# Side-chain swaps in a minibinder against an archaeal flavin reductase family protein

The target is a flavin reductase family protein from Archaea, and the sequence shown may be one domain of it. Its site spans several strands and the loops and helices around them.

Target sequence: MESELMREVELSDARFLLYPKSVVLVTSKAGEKENVLSVAWHMPTSHEPPLVLISIAFHRFSHELIKKGGEFVINVPPKELLPAVELCGSVSGRSIDKFEKAGLTKIPSKKVSPPSIKECIAHVECRVVDSFITGDHEVFVGEVVYAQAEEGVFENGSFTLRERTPLLFLGGDEYTYCTERLESGR

Starting binder, 68 residues: RTFDLRNPADYEELSRLAAGMTAEEVIQVFRENVIDDGEFEGGRSTSPADQAFRELFRRARERERAAQ

Every binding verdict here comes from a modelled interface, so structures and outcomes alike are computed, not measured.

At the start, binder loop residues E39, F40 and E41 lie along target S38 to A40, near the positively charged target R60 and K98. Two binder helices meet target F58 and H59. Each mutant is made from the best design so far and compared with it. Residues belong to the binder unless marked as the target's.

## F30Q, D36E, D37A and F57L

What happens when two phenylalanines and two loop aspartates change together?

Prediction: The mutant ranks lower. D36 had a salt bridge to target R60, and F57 rested against target F58, G135 and D136, while F30 and D37 only grazed the surface. The mutant cannot be placed reliably, so the cause is unclear.

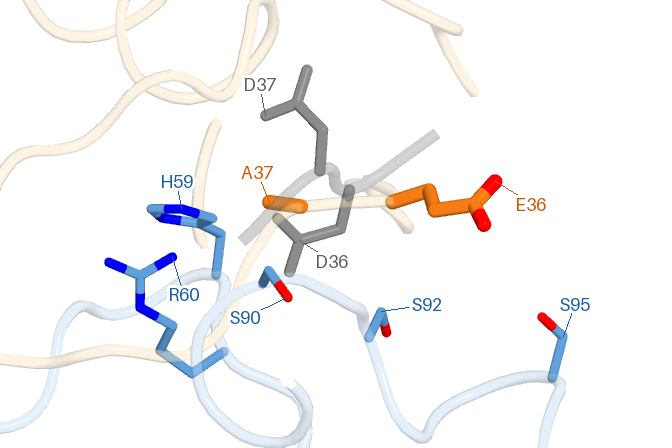
D36E and D37A near target H59, R60, S90 and S92, with old side chains gray, new ones orange and target residues blue. Only one of the repeated predictions is pictured each time, with dashes for its possible hydrogen bonds; the text goes by what most predictions agree on, which may be fewer bonds.

## E41L

How does leucine fare in place of E41?

Prediction: Predicted affinity decreases. The glutamate formed a salt bridge with target R60 and hydrogen bonds to target H137 and the A57 backbone. No dependable pose emerges, but leucine's side chain can make none of these bonds, which probably explains the loss.

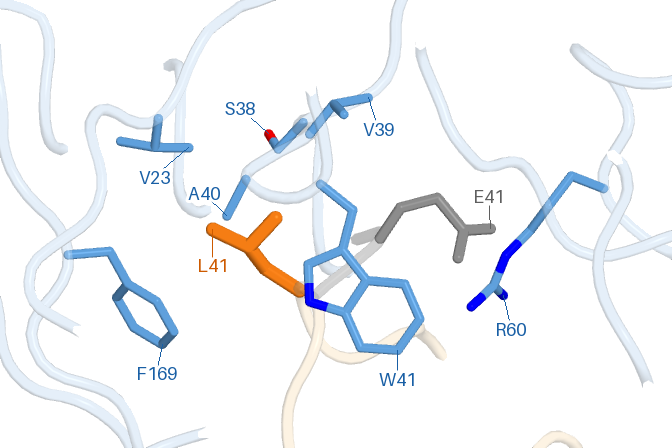
E41L, laid onto the earlier pose, near target S38, V39, W41 and R60.

## E41R, R44K, D50E and F53M

What does a charge reversal at 41 do alongside three milder swaps?

Prediction: The set is computed to be strongly unfavorable. E41 and D50 both paired with target R60, while R44 touched target G172 and F53 target H59. Arginine at 41 may repel target R60, though the new pose is uncertain and no swap is isolated.

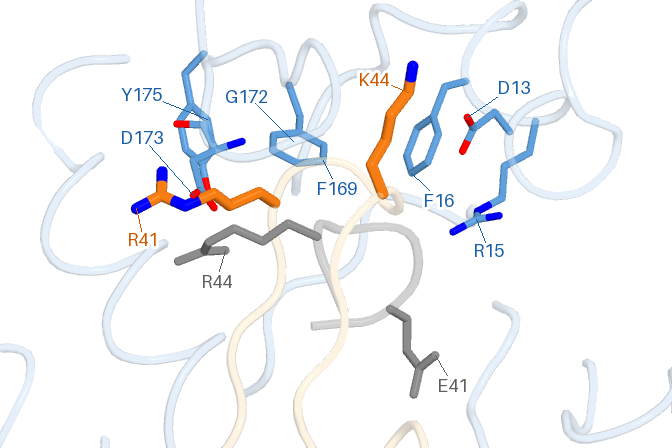
E41R and R44K, laid onto the earlier pose, near target R15, F16, F169 and D173.

## N33K, D37E and E39D

What if two loop acids trade lengths and position 33 becomes lysine?

Prediction: Predicted affinity increases, and all three swaps carry forward. D39 keeps the salt bridge to target K98 and the hydrogen bonds to target N35, S38 and G89, while trading contact with target R60 for L37. Elsewhere, R31 gains a salt bridge to target E64. K33 makes no lasting contact and E37 very little, so a better fit of the shorter acid is plausible but unproven.

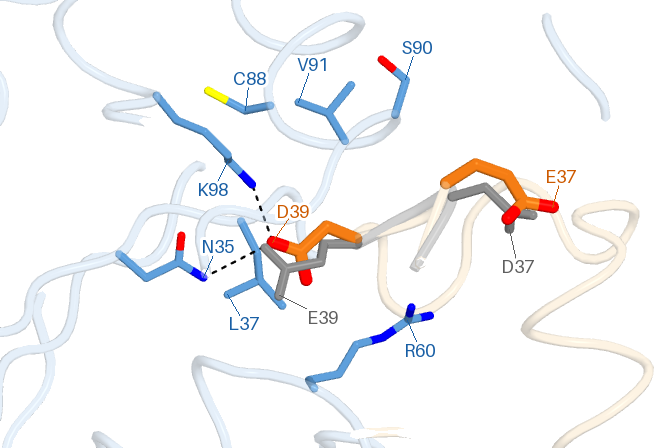
E39D and D37E near target N35, L37, S90 and K98.

## D36N, E37V and E41S

How does the loop respond to losing three negative charges?

Prediction: The swaps are predicted to destabilize the complex. N36 and S41 each lose a salt bridge to target R60, and V37 only skims the surface. Serine retains backbone bonds to target S38 and A40 and finds the target S55 backbone, but seems too short to reach target H137.

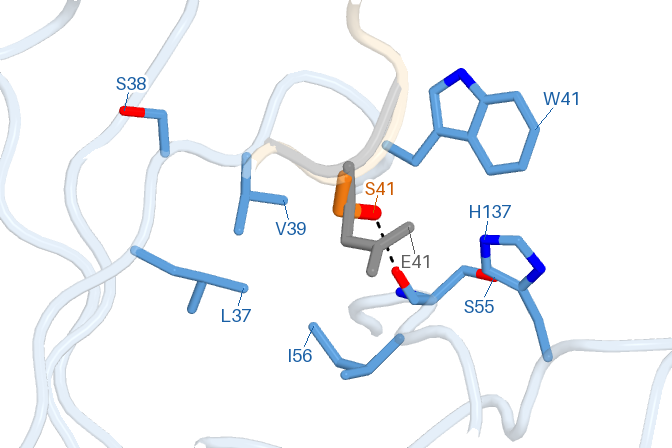
E41S among target S38, V39, S55 and H137.

## D36L

What does leucine do in place of D36?

Prediction: The mutant ranks higher and becomes the best design so far. The salt bridge to target R60 goes, but L36 lies against target H59 and S92 and adds a backbone hydrogen bond with the latter. A close fit here appears to be worth more than the charge.

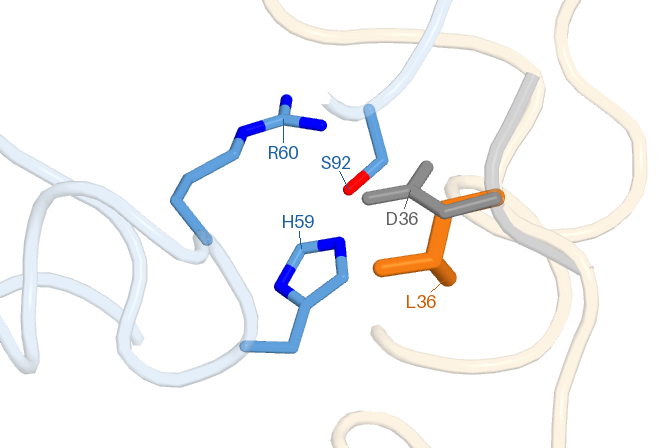
D36L beside target H59, R60 and S92.

## I27V, R31L, E37I and F40L

What comes of putting branched aliphatic side chains at these four positions?

Prediction: Predicted affinity decreases sharply. R31 bonded to target H63, E64 and the F58 backbone, and F40 nestled against target V23 and F169. Losing those polar bonds or the ring could matter, but there is no trustworthy pose to settle it.

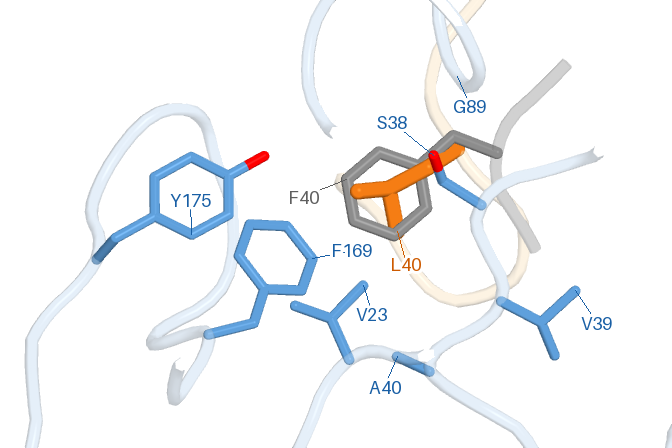
F40L near target V23, G89 and F169.

## F40E, G42F and R61L

What if phenylalanine moves from 40 to 42, with glutamate at 40 and leucine at 61?

Prediction: The ranking is about unchanged, and the swaps are not kept. E40 loses target V23 and F169, but F42 picks up both, along with target Y175. L61 gives up only a faint contact. The new ring may compensate for the old by covering the same hydrophobic patch.

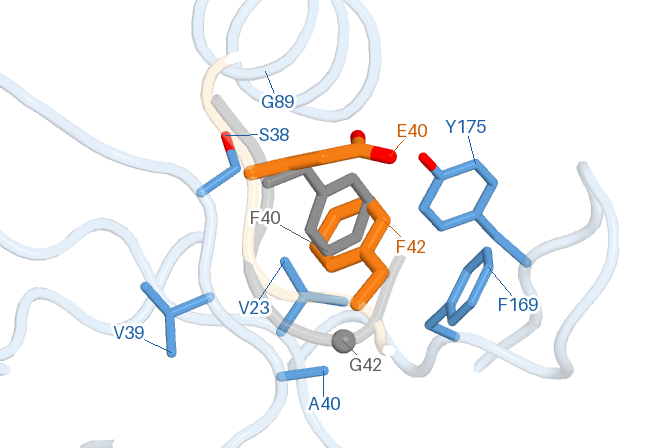
G42F and F40E near target V23, F169 and Y175.

## E37Y, G38Q and G42L

What happens when two loop glycines gain side chains and E37 becomes tyrosine?

Prediction: The predicted effect is strongly negative. The backbones of G38 and G42 bonded to target R60 and Y19, respectively, and the mutant finds no convincing placement. Position 42 accepted phenylalanine in the previous mutant, so bulk there is an incomplete explanation; lost flexibility at 38 may contribute.

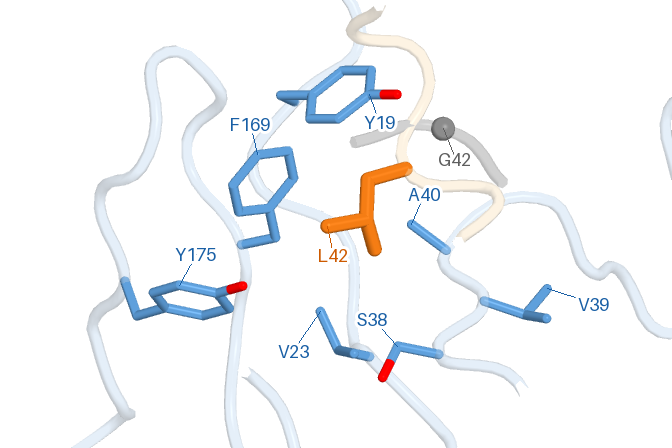
G42L near target Y19, V23 and F169.

## L36D, F40H, E41A and G42D

How does the loop fare with acids at 36 and 42, histidine at 40 and alanine at 41?

Prediction: It ranks far lower. Its pose is unresolved, but alanine cannot reproduce the bonds from E41 to target R60 and H137. The set also undoes the favorable D36L and makes the ring that met target V23 more polar.

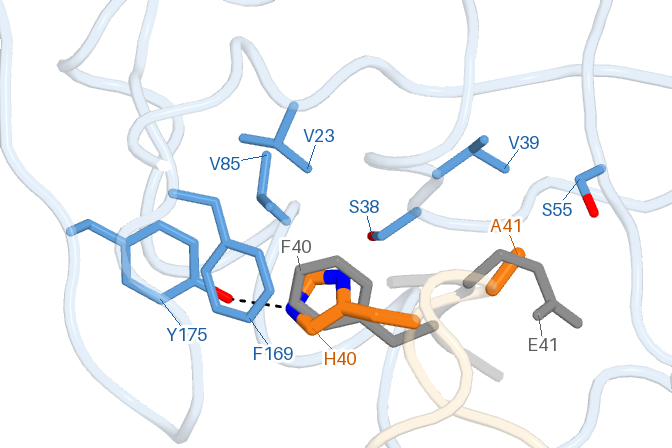
E41A and F40H near target V23, S38, S55 and F169.

## I27R, F30N, E37R and F53L

What follows from three helix swaps plus an arginine in the loop?

Prediction: They are predicted to destabilize the complex greatly. I27 leaned on target F58 and F53 on target H59, whereas F30 and E37 were marginal. With no reliable pose, disturbed helix packing and added positive charge near a basic site are only possibilities.

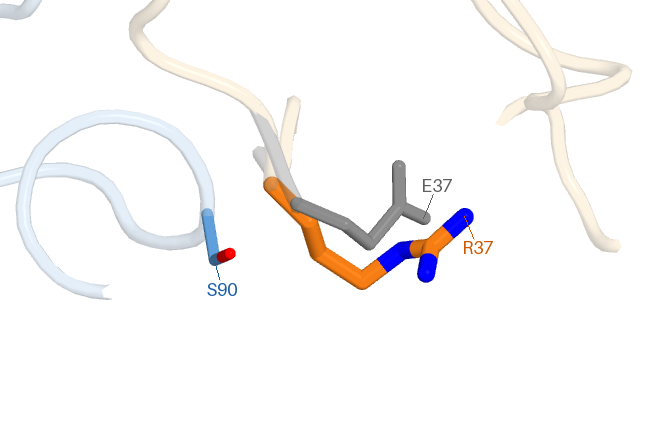
E37R beside target S90.

## L36N, E37A, D39E and E41D

What if the acids at 39 and 41 exchange lengths while 36 and 37 also change?

Prediction: Predicted affinity decreases steeply. N36 loses leucine's contacts with target H59 and S92, although A37 takes over the backbone bond. E39 and D41 keep the salt bridges to target K98 and R60, so the contacts do not readily explain so large a drop.

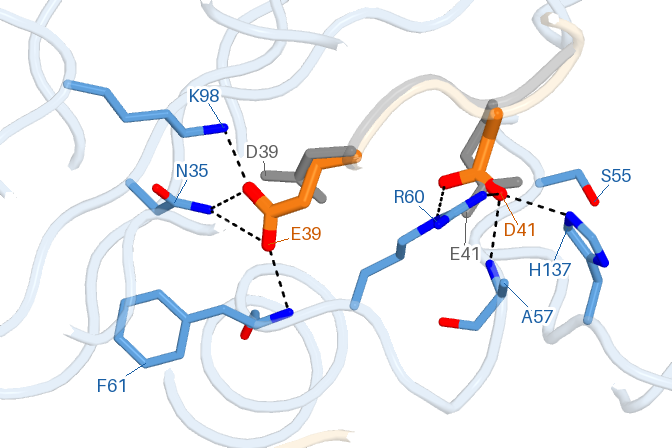
D39E and E41D among target N35, R60, K98 and H137.

## R31K, E41A and G42D

What is the effect of shifting the acid from 41 to 42, with lysine at 31?

Prediction: The combination is computed to be highly unfavorable. No clear pose results. An acid next door apparently cannot replace E41 at target R60 and H137, though lysine may also miss some of the bonds R31 made around target H63 and E64.

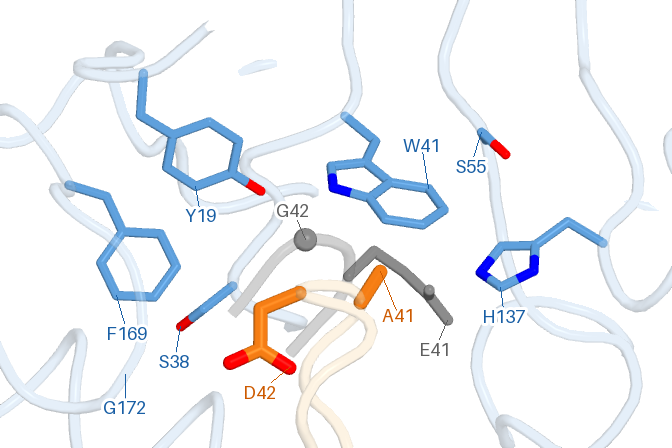
E41A and G42D near target Y19, S38, W41 and H137.

## E37Q, F40L, E41L and G42P

How does a less charged loop containing proline fare?

Prediction: This mutant ranks much lower. It includes E41L, already unfavorable alone, and removes the ring beside target V23 and F169. Proline may also distort the backbone that bonded to target Y19, but the new arrangement is uncertain.

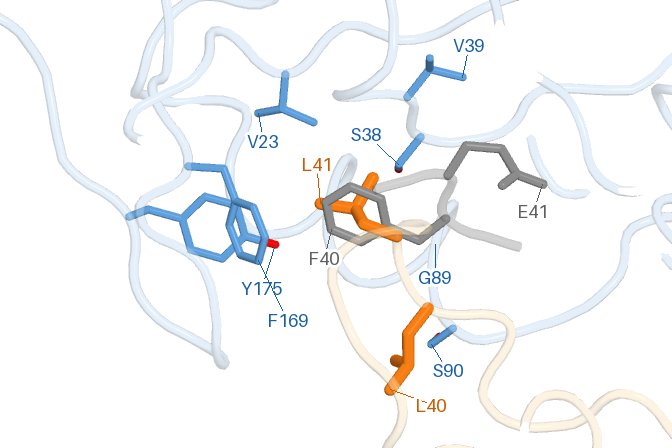
E41L and F40L, laid onto the earlier pose, near target V23, S38 and F169.

## R31L, E41P, D50S and F53R

What happens when three charged residues turn neutral and F53 becomes arginine?

Prediction: The predicted effect is large and negative. E41 and D50 supplied the salt bridges to target R60, and proline also lacks the amide hydrogen used in backbone pairing. R31 and F53 both touched target H59. Without a credible pose, these changes cannot be weighed separately.

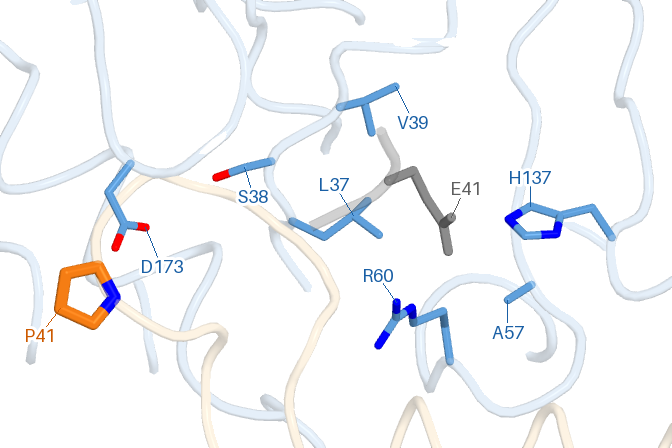
E41P, laid onto the earlier pose, near target S38, A57, R60 and H137.

## F30Q, E37D, F53R and F57L

What does replacing three helix phenylalanines do, together with a shorter acid at 37?

Prediction: Predicted affinity decreases greatly. F53 covered target H59, and F57 met target F58 and D136. The binder has no settled placement even with residues 38 to 42 intact, suggesting that the rings support the interface or the binder's own fold.

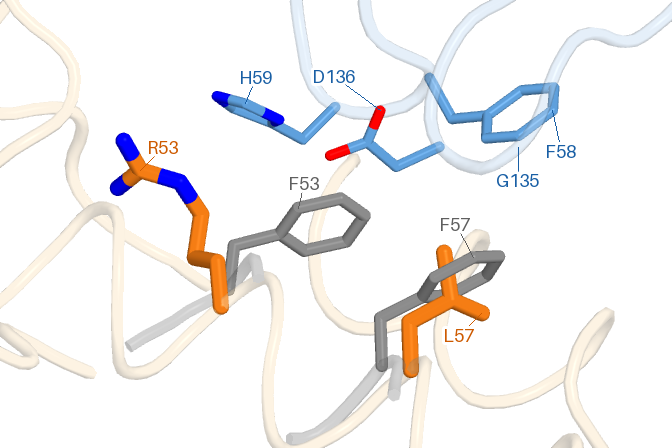
F53R and F57L near target F58, H59, G135 and D136.

## R44Q, S45D, L56F and R61Q

What if two arginines become glutamines, with aspartate at 45 and phenylalanine at 56?

Prediction: The swaps are predicted to stabilize the complex, and all four are kept. Q44 gives up a salt bridge to target D173 but meets target F16 and bonds to the target G172 backbone. D45 gains a salt bridge to target R15. Neither F56 nor Q61 holds a steady contact, so the loop pair is the likelier source, though it is not tested alone.

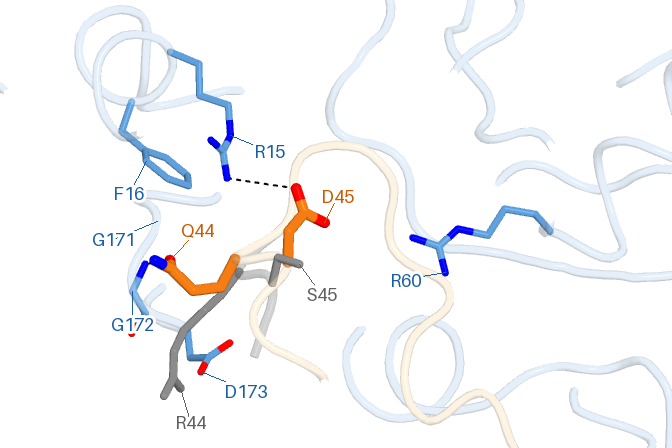
R44Q and S45D near target R15, F16, G172 and D173.

## L36Y, E37N, D39E and E41N

How does the loop fare with tyrosine at 36, a longer acid at 39 and asparagines at 37 and 41?

Prediction: The mutant ranks far lower. Y36 loses hold of target H59 and S92, although N37 now reaches the histidine. E39 still pairs with target K98, while N41 offers target R60 a hydrogen bond in place of a salt bridge. The losses at 36 and 41 may add up.

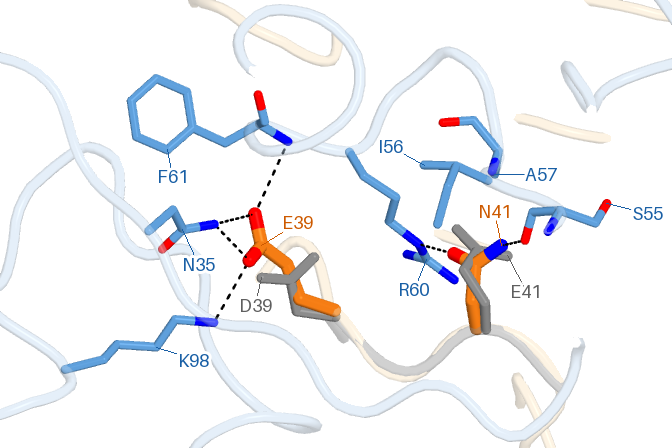
E41N and D39E among target N35, S55, R60 and K98.

## The resulting design

The best design overall carries N33K, D36L, D37E, E39D, R44Q, S45D, L56F and R61Q, and its predicted affinity is far higher than the start's.

Final sequence: RTFDLRNPADYEELSRLAAGMTAEEVIQVFREKVILEGDFEGGQDTSPADQAFREFFRRAQERERAAQ

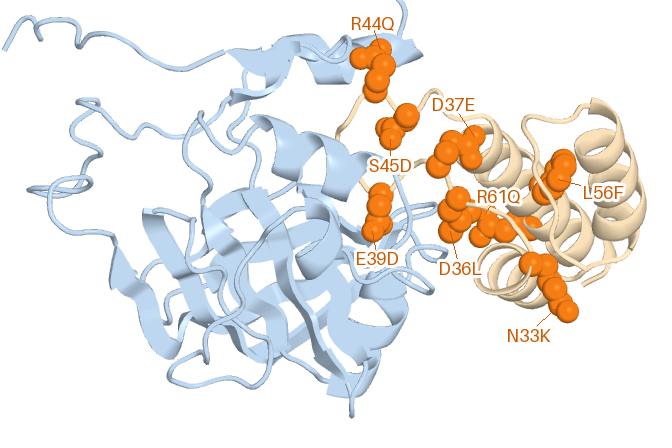
The whole final complex, with the target pale blue, the binder pale orange and side chains that differ from the start as orange spheres.

## What does this target want from a binder?

The predictions favor a loop that pairs its backbone with target S38 to W41 and presents two acids: aspartate at 39 toward target K98, and glutamate at 41 toward target R60 and H137. They also favor leucine at 36 and an aromatic ring over target V23 and F169, supplied from 40 or possibly 42.

On evidence from combined swaps, they favor glutamine at 44, aspartate at 45 facing target R15, and keeping G38, R31, D50 and the hydrophobic I27, F53 and F57 around target F58 to E64. The changes to avoid are replacing E41, which ranks lower in every mutant that tries it, and stripping the helices of their aromatic side chains.